User: The target is the HTH iclR-type domain-containing protein from Candidatus Bathyarchaeota archaeon.
Target sequence: MVEWEQALEDISPTTSQFKVLVYLSFKGATQPTDISEQTGIPAGTVRPALRTLLEKGYVKQNEDSSYYSLIPFTEIVSHLYSVVKK
Starting binder, a 78-residue minibinder: DNYWSLEELMRIFKLIRKIVEALIEKIGDDEAKELYKQLDKAEEAIEKGDMSDDEKAEFLEDLLIESLDDIVEILAKN

This is the structural model for those sequences.
Amino acid sequence: MVEWEQALEDISPTTSQFKVLVYLSFKGATQPTDISEQTGIPAGTVRPALRTLLEKGYVKQNEDSSYYSLIPFTEIVSHLYSVVKK
Amino acid sequence: DNYWSLEELMRIFKLIRKIVEALIEKIGDDEAKELYKQLDKAEEAIEKGDMSDDEKAEFLEDLLIESLDDIVEILAKN
């Protein structure tokens, strides 16, 4: 099934949702405050992005409140290449 | 969990260089040209052999996440 391709087409590369997803897939499980600090995206933007990603099923939350990506990083980078190359 | 081997980081690095090349070709952005030059310098530093494999991996991890941020920023403004 092509779930990851559909998920990636659903998220514009220019959104905070995409940036958060990229970060999580590369760094692993990360708490919202650490995501905000490391990416420079305001916490008030990071938390809604995580909520949306969680609702869509692209990330999951651990019991310690950290989030992690269900989409492999290499799929995200390959998708970004195809978007740019078009 | 998500630790990366040096070999995996080098493969990701090469893909990111191709993305930046494509950005320059399609958009001609000056920031993309600067990023490409930074990636060239990074590759030269890695090839000089002054760093251990662990040092190379740490260098690449920082470089790659910063480069992806730059790529996304370039896309956002264009």
Every structure and every outcome discussed here is computed by a predictive model; nothing has been measured in the lab.
The first variant is D1S + L75I. In the starting binder, D1 sits in the leading loop with no steady partner, while L75, on helix 3, lies against the target's V84. What happens?

Reply: Predicted affinity increases, so this variant becomes the current lead. I75 keeps V84 and adds the target's L80, while S1 still has no steady partner. The contact of the binder's L15 with Y81 drops out. The broader greasy contact at 75 may help, but the two substitutions were made together, so neither can be given the credit.

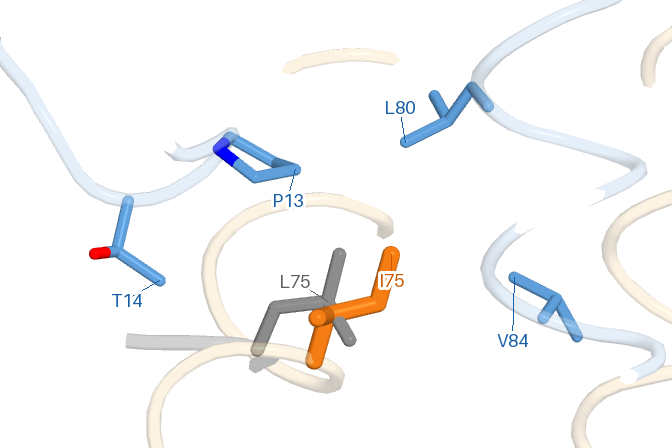
Close-up of L75I with the target's P13, T14, L80 and V84; the old side chain is gray, the new one orange and the target's residues blue. Dashes in these pictures mark polar contacts in a single prediction; the discussion ignores those that don't recur across predictions.

User: Next is L64I. L64 is on the binder's helix 3 and touches the target's F26. Does isoleucine change anything?

Reply: Predicted affinity increases again, and I64 is carried forward. The contact list doesn't explain it: I64 meets F26 just as leucine did. Since the two side chains are equally greasy and differ only in shape, a better fit against the aromatic ring is a reasonable guess.

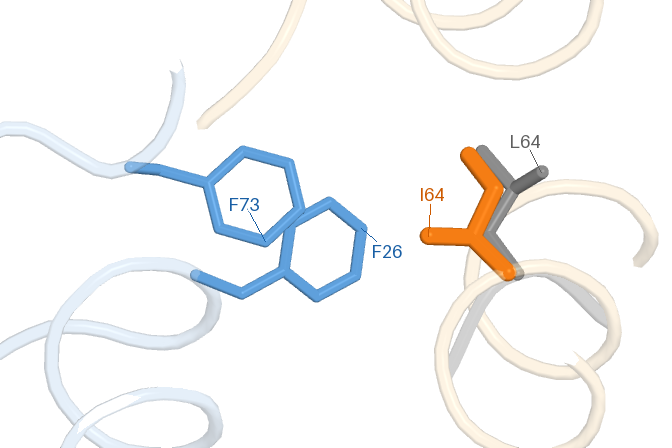
Close-up of L64I beside the target's F26 and F73.

User: Now K18Y. K18, on helix 1, has only a marginal contact with the target's Y81. What does a tyrosine do there?

Reply: It lowers predicted affinity, and the current lead keeps K18. Y18 has no firmer hold on Y81 than lysine had. The substitution gives up a positive charge and gets no extra contact in return, which may be why it does not pay.

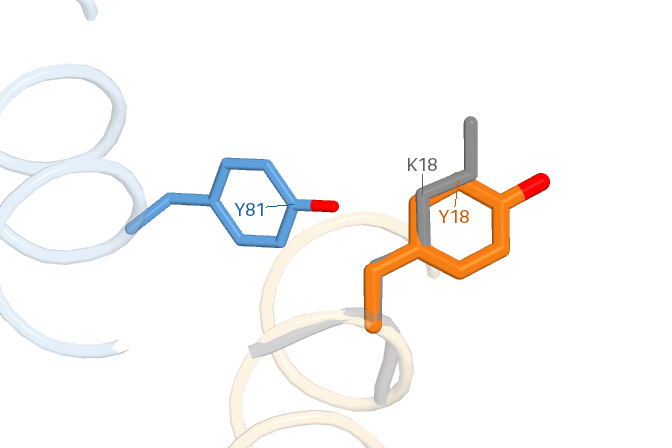
Close-up of K18Y beside the target's Y81.

User: Take D69V. D69 is on helix 3 and has no steady contact with the target.

Reply: With valine here, predicted affinity decreases, so D69 stays. V69 finds no steady partner either, although nearby I65 now reaches the target's Y23 and L68 reaches V22. Those gains don't rescue the variant. Perhaps a greasy side chain with nothing to cover it is a poor trade for an acidic one.

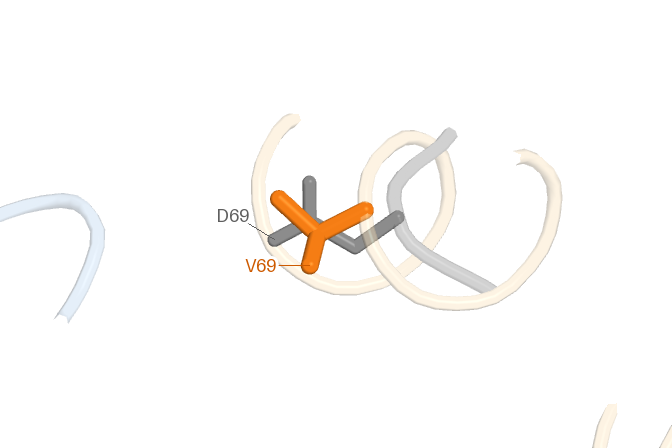
Close-up of D69V, where no target residue is close enough to be drawn.

User: And L23F? L23 is on helix 1, against the target's V84.

Reply: Predicted affinity decreases, and the current lead is unchanged. F23 still touches V84. Elsewhere, the side chain of the binder's K26 gains an H-bond to the backbone of the target's K86, but V72 loses F18. The larger ring may simply fit less well beside a small valine.

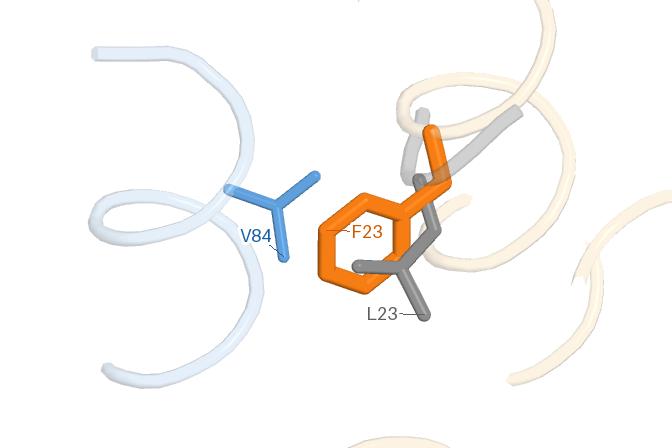
Close-up of L23F beside the target's V84.

User: L68V trims a side chain on helix 3. L68 lies against the target's F73. Does the smaller residue matter?

Reply: Hardly: predicted affinity stays about the same, and the substitution is not adopted. V68 swaps F73 for the target's V22. One greasy contact replaces another, which may be why the two balance out.

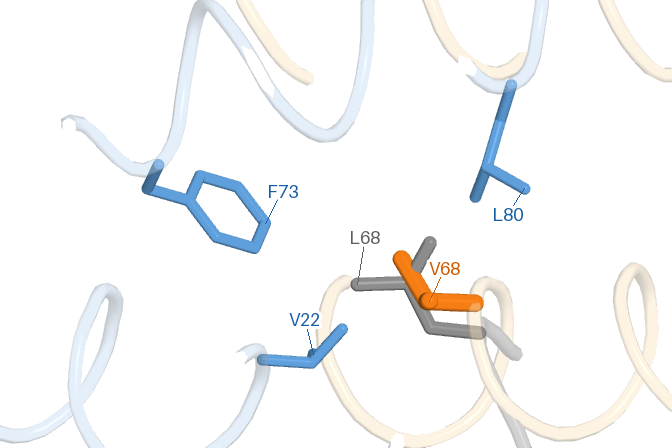
Close-up of L68V with the target's V22, F73 and L80.

User: The next variant has four substitutions, W4F + L15M + K18F + E73Y. In the current lead, W4, in the leading loop, touches the target's F26 and F73, and its side chain forms an H-bond to the backbone of F26. L15 touches V77, K18 grazes Y81, and E73, on helix 3, grazes K19.

Reply: Predicted affinity decreases sharply, and none of the four is kept. The model does not settle on a reliable arrangement for this variant, so there are no new contacts to interpret. Phenylalanine cannot form the H-bond that tryptophan's side chain makes, which may contribute, but the four changes cannot be separated.

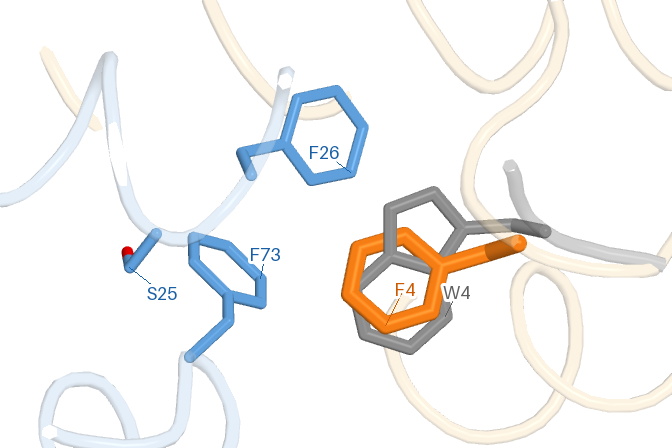
Close-up of W4F with the target's S25, F26 and F73.

User: What about D69V + V72A? D69 has no steady partner, and V72, one helical turn further along helix 3, touches the target's F18.

Reply: Here predicted affinity falls a long way, and the current lead stands. V69 now touches the target's K19, and A72 touches P13 as well as F18; I65 gains Y23, while K26 loses K85. On this same lead, D69V alone caused a smaller drop, so V72A probably adds to the damage. Alanine is smaller than valine and may fill the space less well, even with an extra neighbor listed.

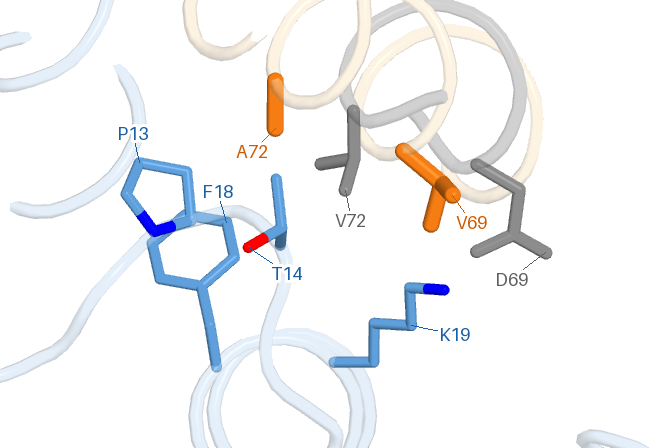
Close-up of V72A and D69V with the target's P13, T14, F18 and K19.

User: Another group of four: N2H + I65L + L68V + A76K. N2, in the leading loop, has no steady contact. On helix 3, I65 touches the target's F26, L68 touches F73 and A76 touches T14.

Reply: Predicted affinity increases, and all four enter the current lead. H2 forms a backbone-to-backbone H-bond with the target's K27. L65 reaches K27 as well as F26, V68 moves to V22, K76 stays on T14, and I12 gains T74. L68V made no difference alone, so the gain probably depends on the other three or on the combination. The wider set of contacts fits that reading without singling out one change.

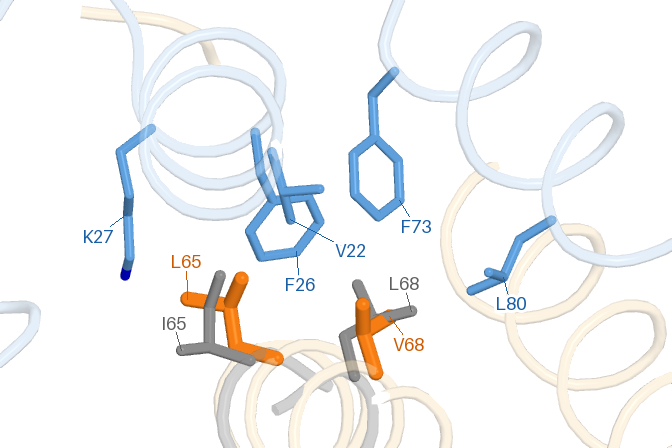
Close-up of I65L and L68V with the target's V22, F26, K27, F73 and L80.

User: A22L enlarges a helix 1 residue that only grazes the target's Y81, V84 and K85. Does filling in that spot help?

Reply: Predicted affinity is essentially unchanged, so A22 remains. L22 makes full contact with all three residues, but L15 and K18 both let go of Y81. The new contacts may merely replace the old ones.

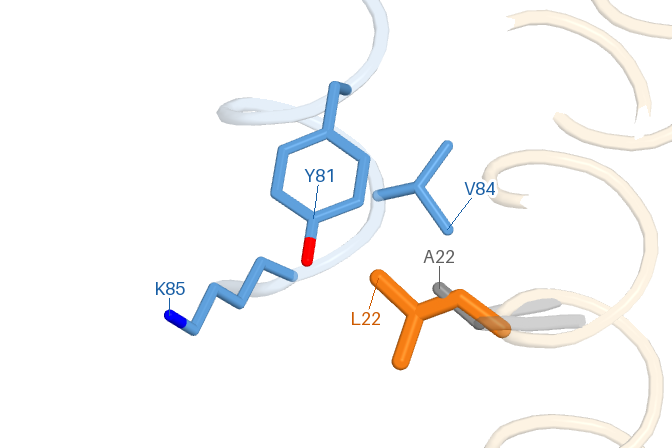
Close-up of A22L with the target's Y81, V84 and K85.

User: Back to position 18, with K18R. In the current lead, K18 rests against the target's Y81.

Reply: There is no real change in predicted affinity, and lysine is retained. R18 only brushes Y81, yet the variant holds level. Arginine keeps the positive charge that tyrosine removed, which may be why it is better tolerated.

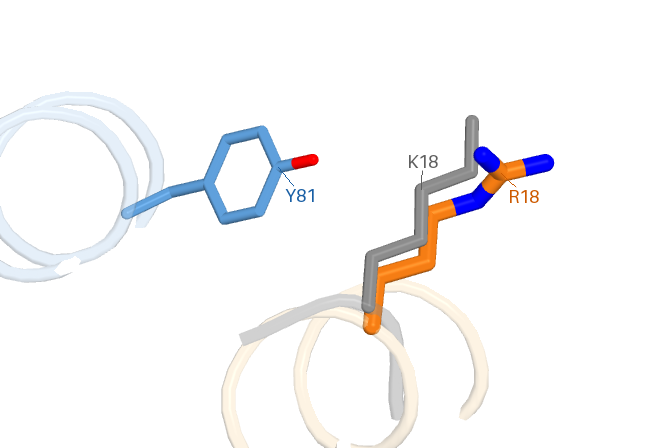
Close-up of K18R beside the target's Y81.

User: Now L23I + D69V. L23 touches the target's V84, and D69 now grazes K19.

Reply: Predicted affinity decreases, and neither substitution is carried forward. I23 keeps V84 and V69 rests on K19. A22 gains V84 and L65 gains V22, while V68 trades V22 for F73; I12 loses T74 and K18 loses Y81. D69V was unfavorable alone in an earlier lead, so it may account for the drop, which leaves L23I unresolved.

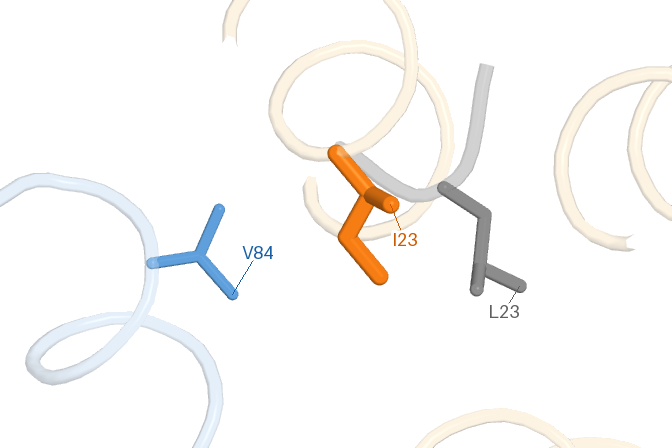
Close-up of L23I beside the target's V84.

User: Consider L23K + E61L + I75V + K76M. L23 and I75 both touch the target's V84, E61 on helix 3 touches F26, and K76 touches T14.

Reply: Predicted affinity drops steeply, and the current lead stays. The contacts look plentiful: K23 still meets V84, L61 meets F26, V75 meets L80, V83 and V84, and M76 meets P13 and T14. Yet I71 loses L80, and V72 gives up F18 for P13. Placing a charged lysine against a greasy valine is one plausible cost, though the variant can't show which substitution matters most.

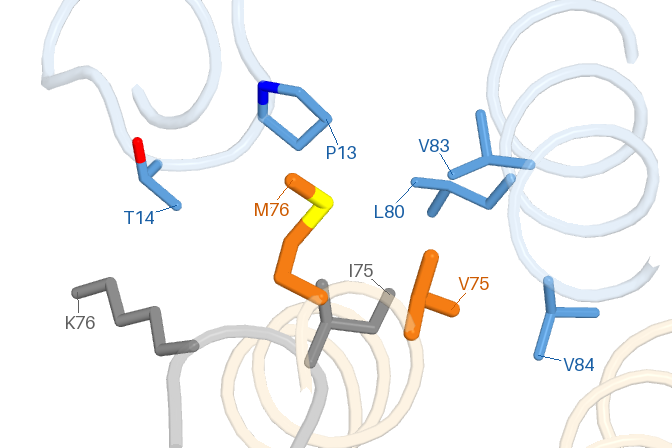
Close-up of I75V and K76M with the target's P13, T14, L80, V83 and V84, the old binder laid onto the new pose.

User: L23G + I64L removes one side chain and reshapes another. L23 touches the target's V84; I64 touches F26 and F73.

Reply: This variant decreases predicted affinity, so L23 and I64 remain. G23 scarcely meets V84, and L64 only skims F26. I19 gains V77, V68 gains F73 and V72 gains L80, but L15 loses Y81 and I71 loses L80. Glycine has no side chain to cover V84, a likely part of the loss, although I64L may share in it.

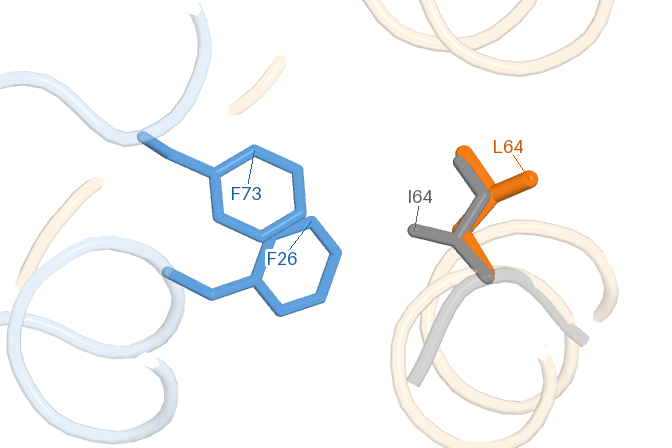
Close-up of I64L with the target's F26 and F73.

User: And E61Y + D69P? E61 touches the target's F26, and D69 grazes K19.

Reply: Predicted affinity decreases sharply, and both original residues stay. Y61 touches F26 and K27, and P69 touches F18. Against that, the K26 side chain loses its H-bond to the backbone of K85, L65 loses K27 and K76 loses T14. Proline tends to disrupt helices, so D69P is a plausible culprit, but E61Y was not tested separately.

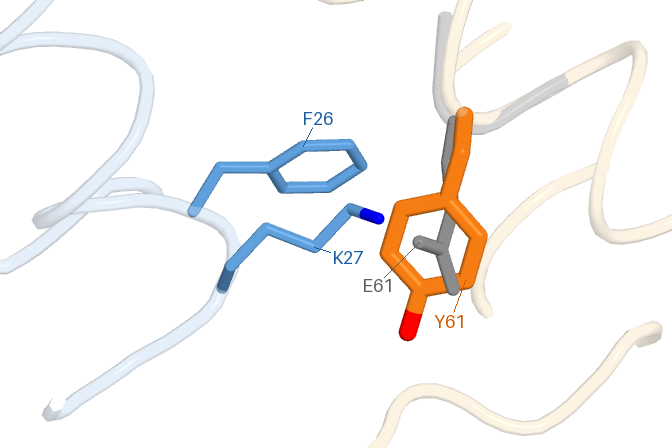
Close-up of E61Y with the target's F26 and K27, the old binder laid onto the new pose.

User: Then L9F + V68T. L9, on helix 1, touches the target's F26, and V68 touches V22.

Reply: Predicted affinity falls far below that of the current lead, which is unchanged. F9 still meets F26, but T68 has only faint contact with V22, F73 and L80, and I71 loses L80. Threonine is more polar than valine and may suit this greasy patch less well; the part played by L9F is unknown.

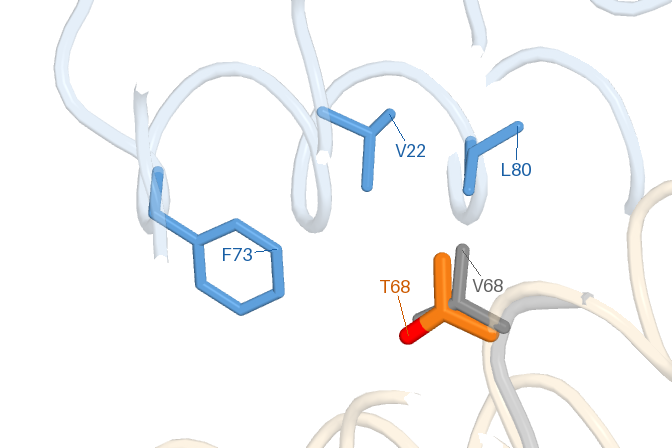
Close-up of V68T with the target's V22, F73 and L80.

User: Which design stands at the end, and how does it differ from the start?

Reply: It is the lead formed by N2H + I65L + L68V + A76K, on top of D1S + L75I and L64I. Its predicted affinity is much higher than the starting binder's.
Final binder: SHYWSLEELMRIFKLIRKIVEALIEKIGDDEAKELYKQLDKAEEAIEKGDMSDDEKAEFLEDLILESVDDIVEIIKKN

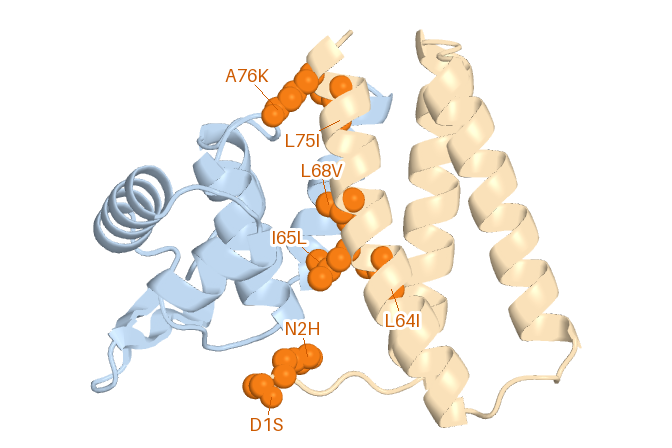
The whole final complex, with the target in pale blue, the binder in pale orange and the side chains that differ from the start shown as orange spheres.

User: So what does this target want from a binder?

Reply: The predictions favor two helices presenting a mostly greasy face to the target's own greasy and aromatic residues. On helix 1, L9, I12, L15, I19 and L23 cover F26, F73, V77, Y81 and V84. On helix 3, I64, L65, V68, I71, V72 and I75 cover F26, F73, V22, L80, F18 and V84. W4 adds aromatic contact and a side-chain H-bond at F26.

Shape matters as well as greasiness. Isoleucine is favored at 64. At 23, leucine outranks phenylalanine, and no variant with isoleucine, lysine or glycine there does better, though those came with other changes. Position 68 accepts leucine or valine; threonine appears only in a poor pair.

At the edges, the predictions favor keeping a positive charge at 18 and D69 as it is, since every variant that alters D69 loses ground. K76 belongs to a favorable group, but its own share is unknown. Avoid shrinking V72, and be wary of proline within helix 3. Above all, don't judge a substitution by added contacts alone: several variants here gain them and still fall behind.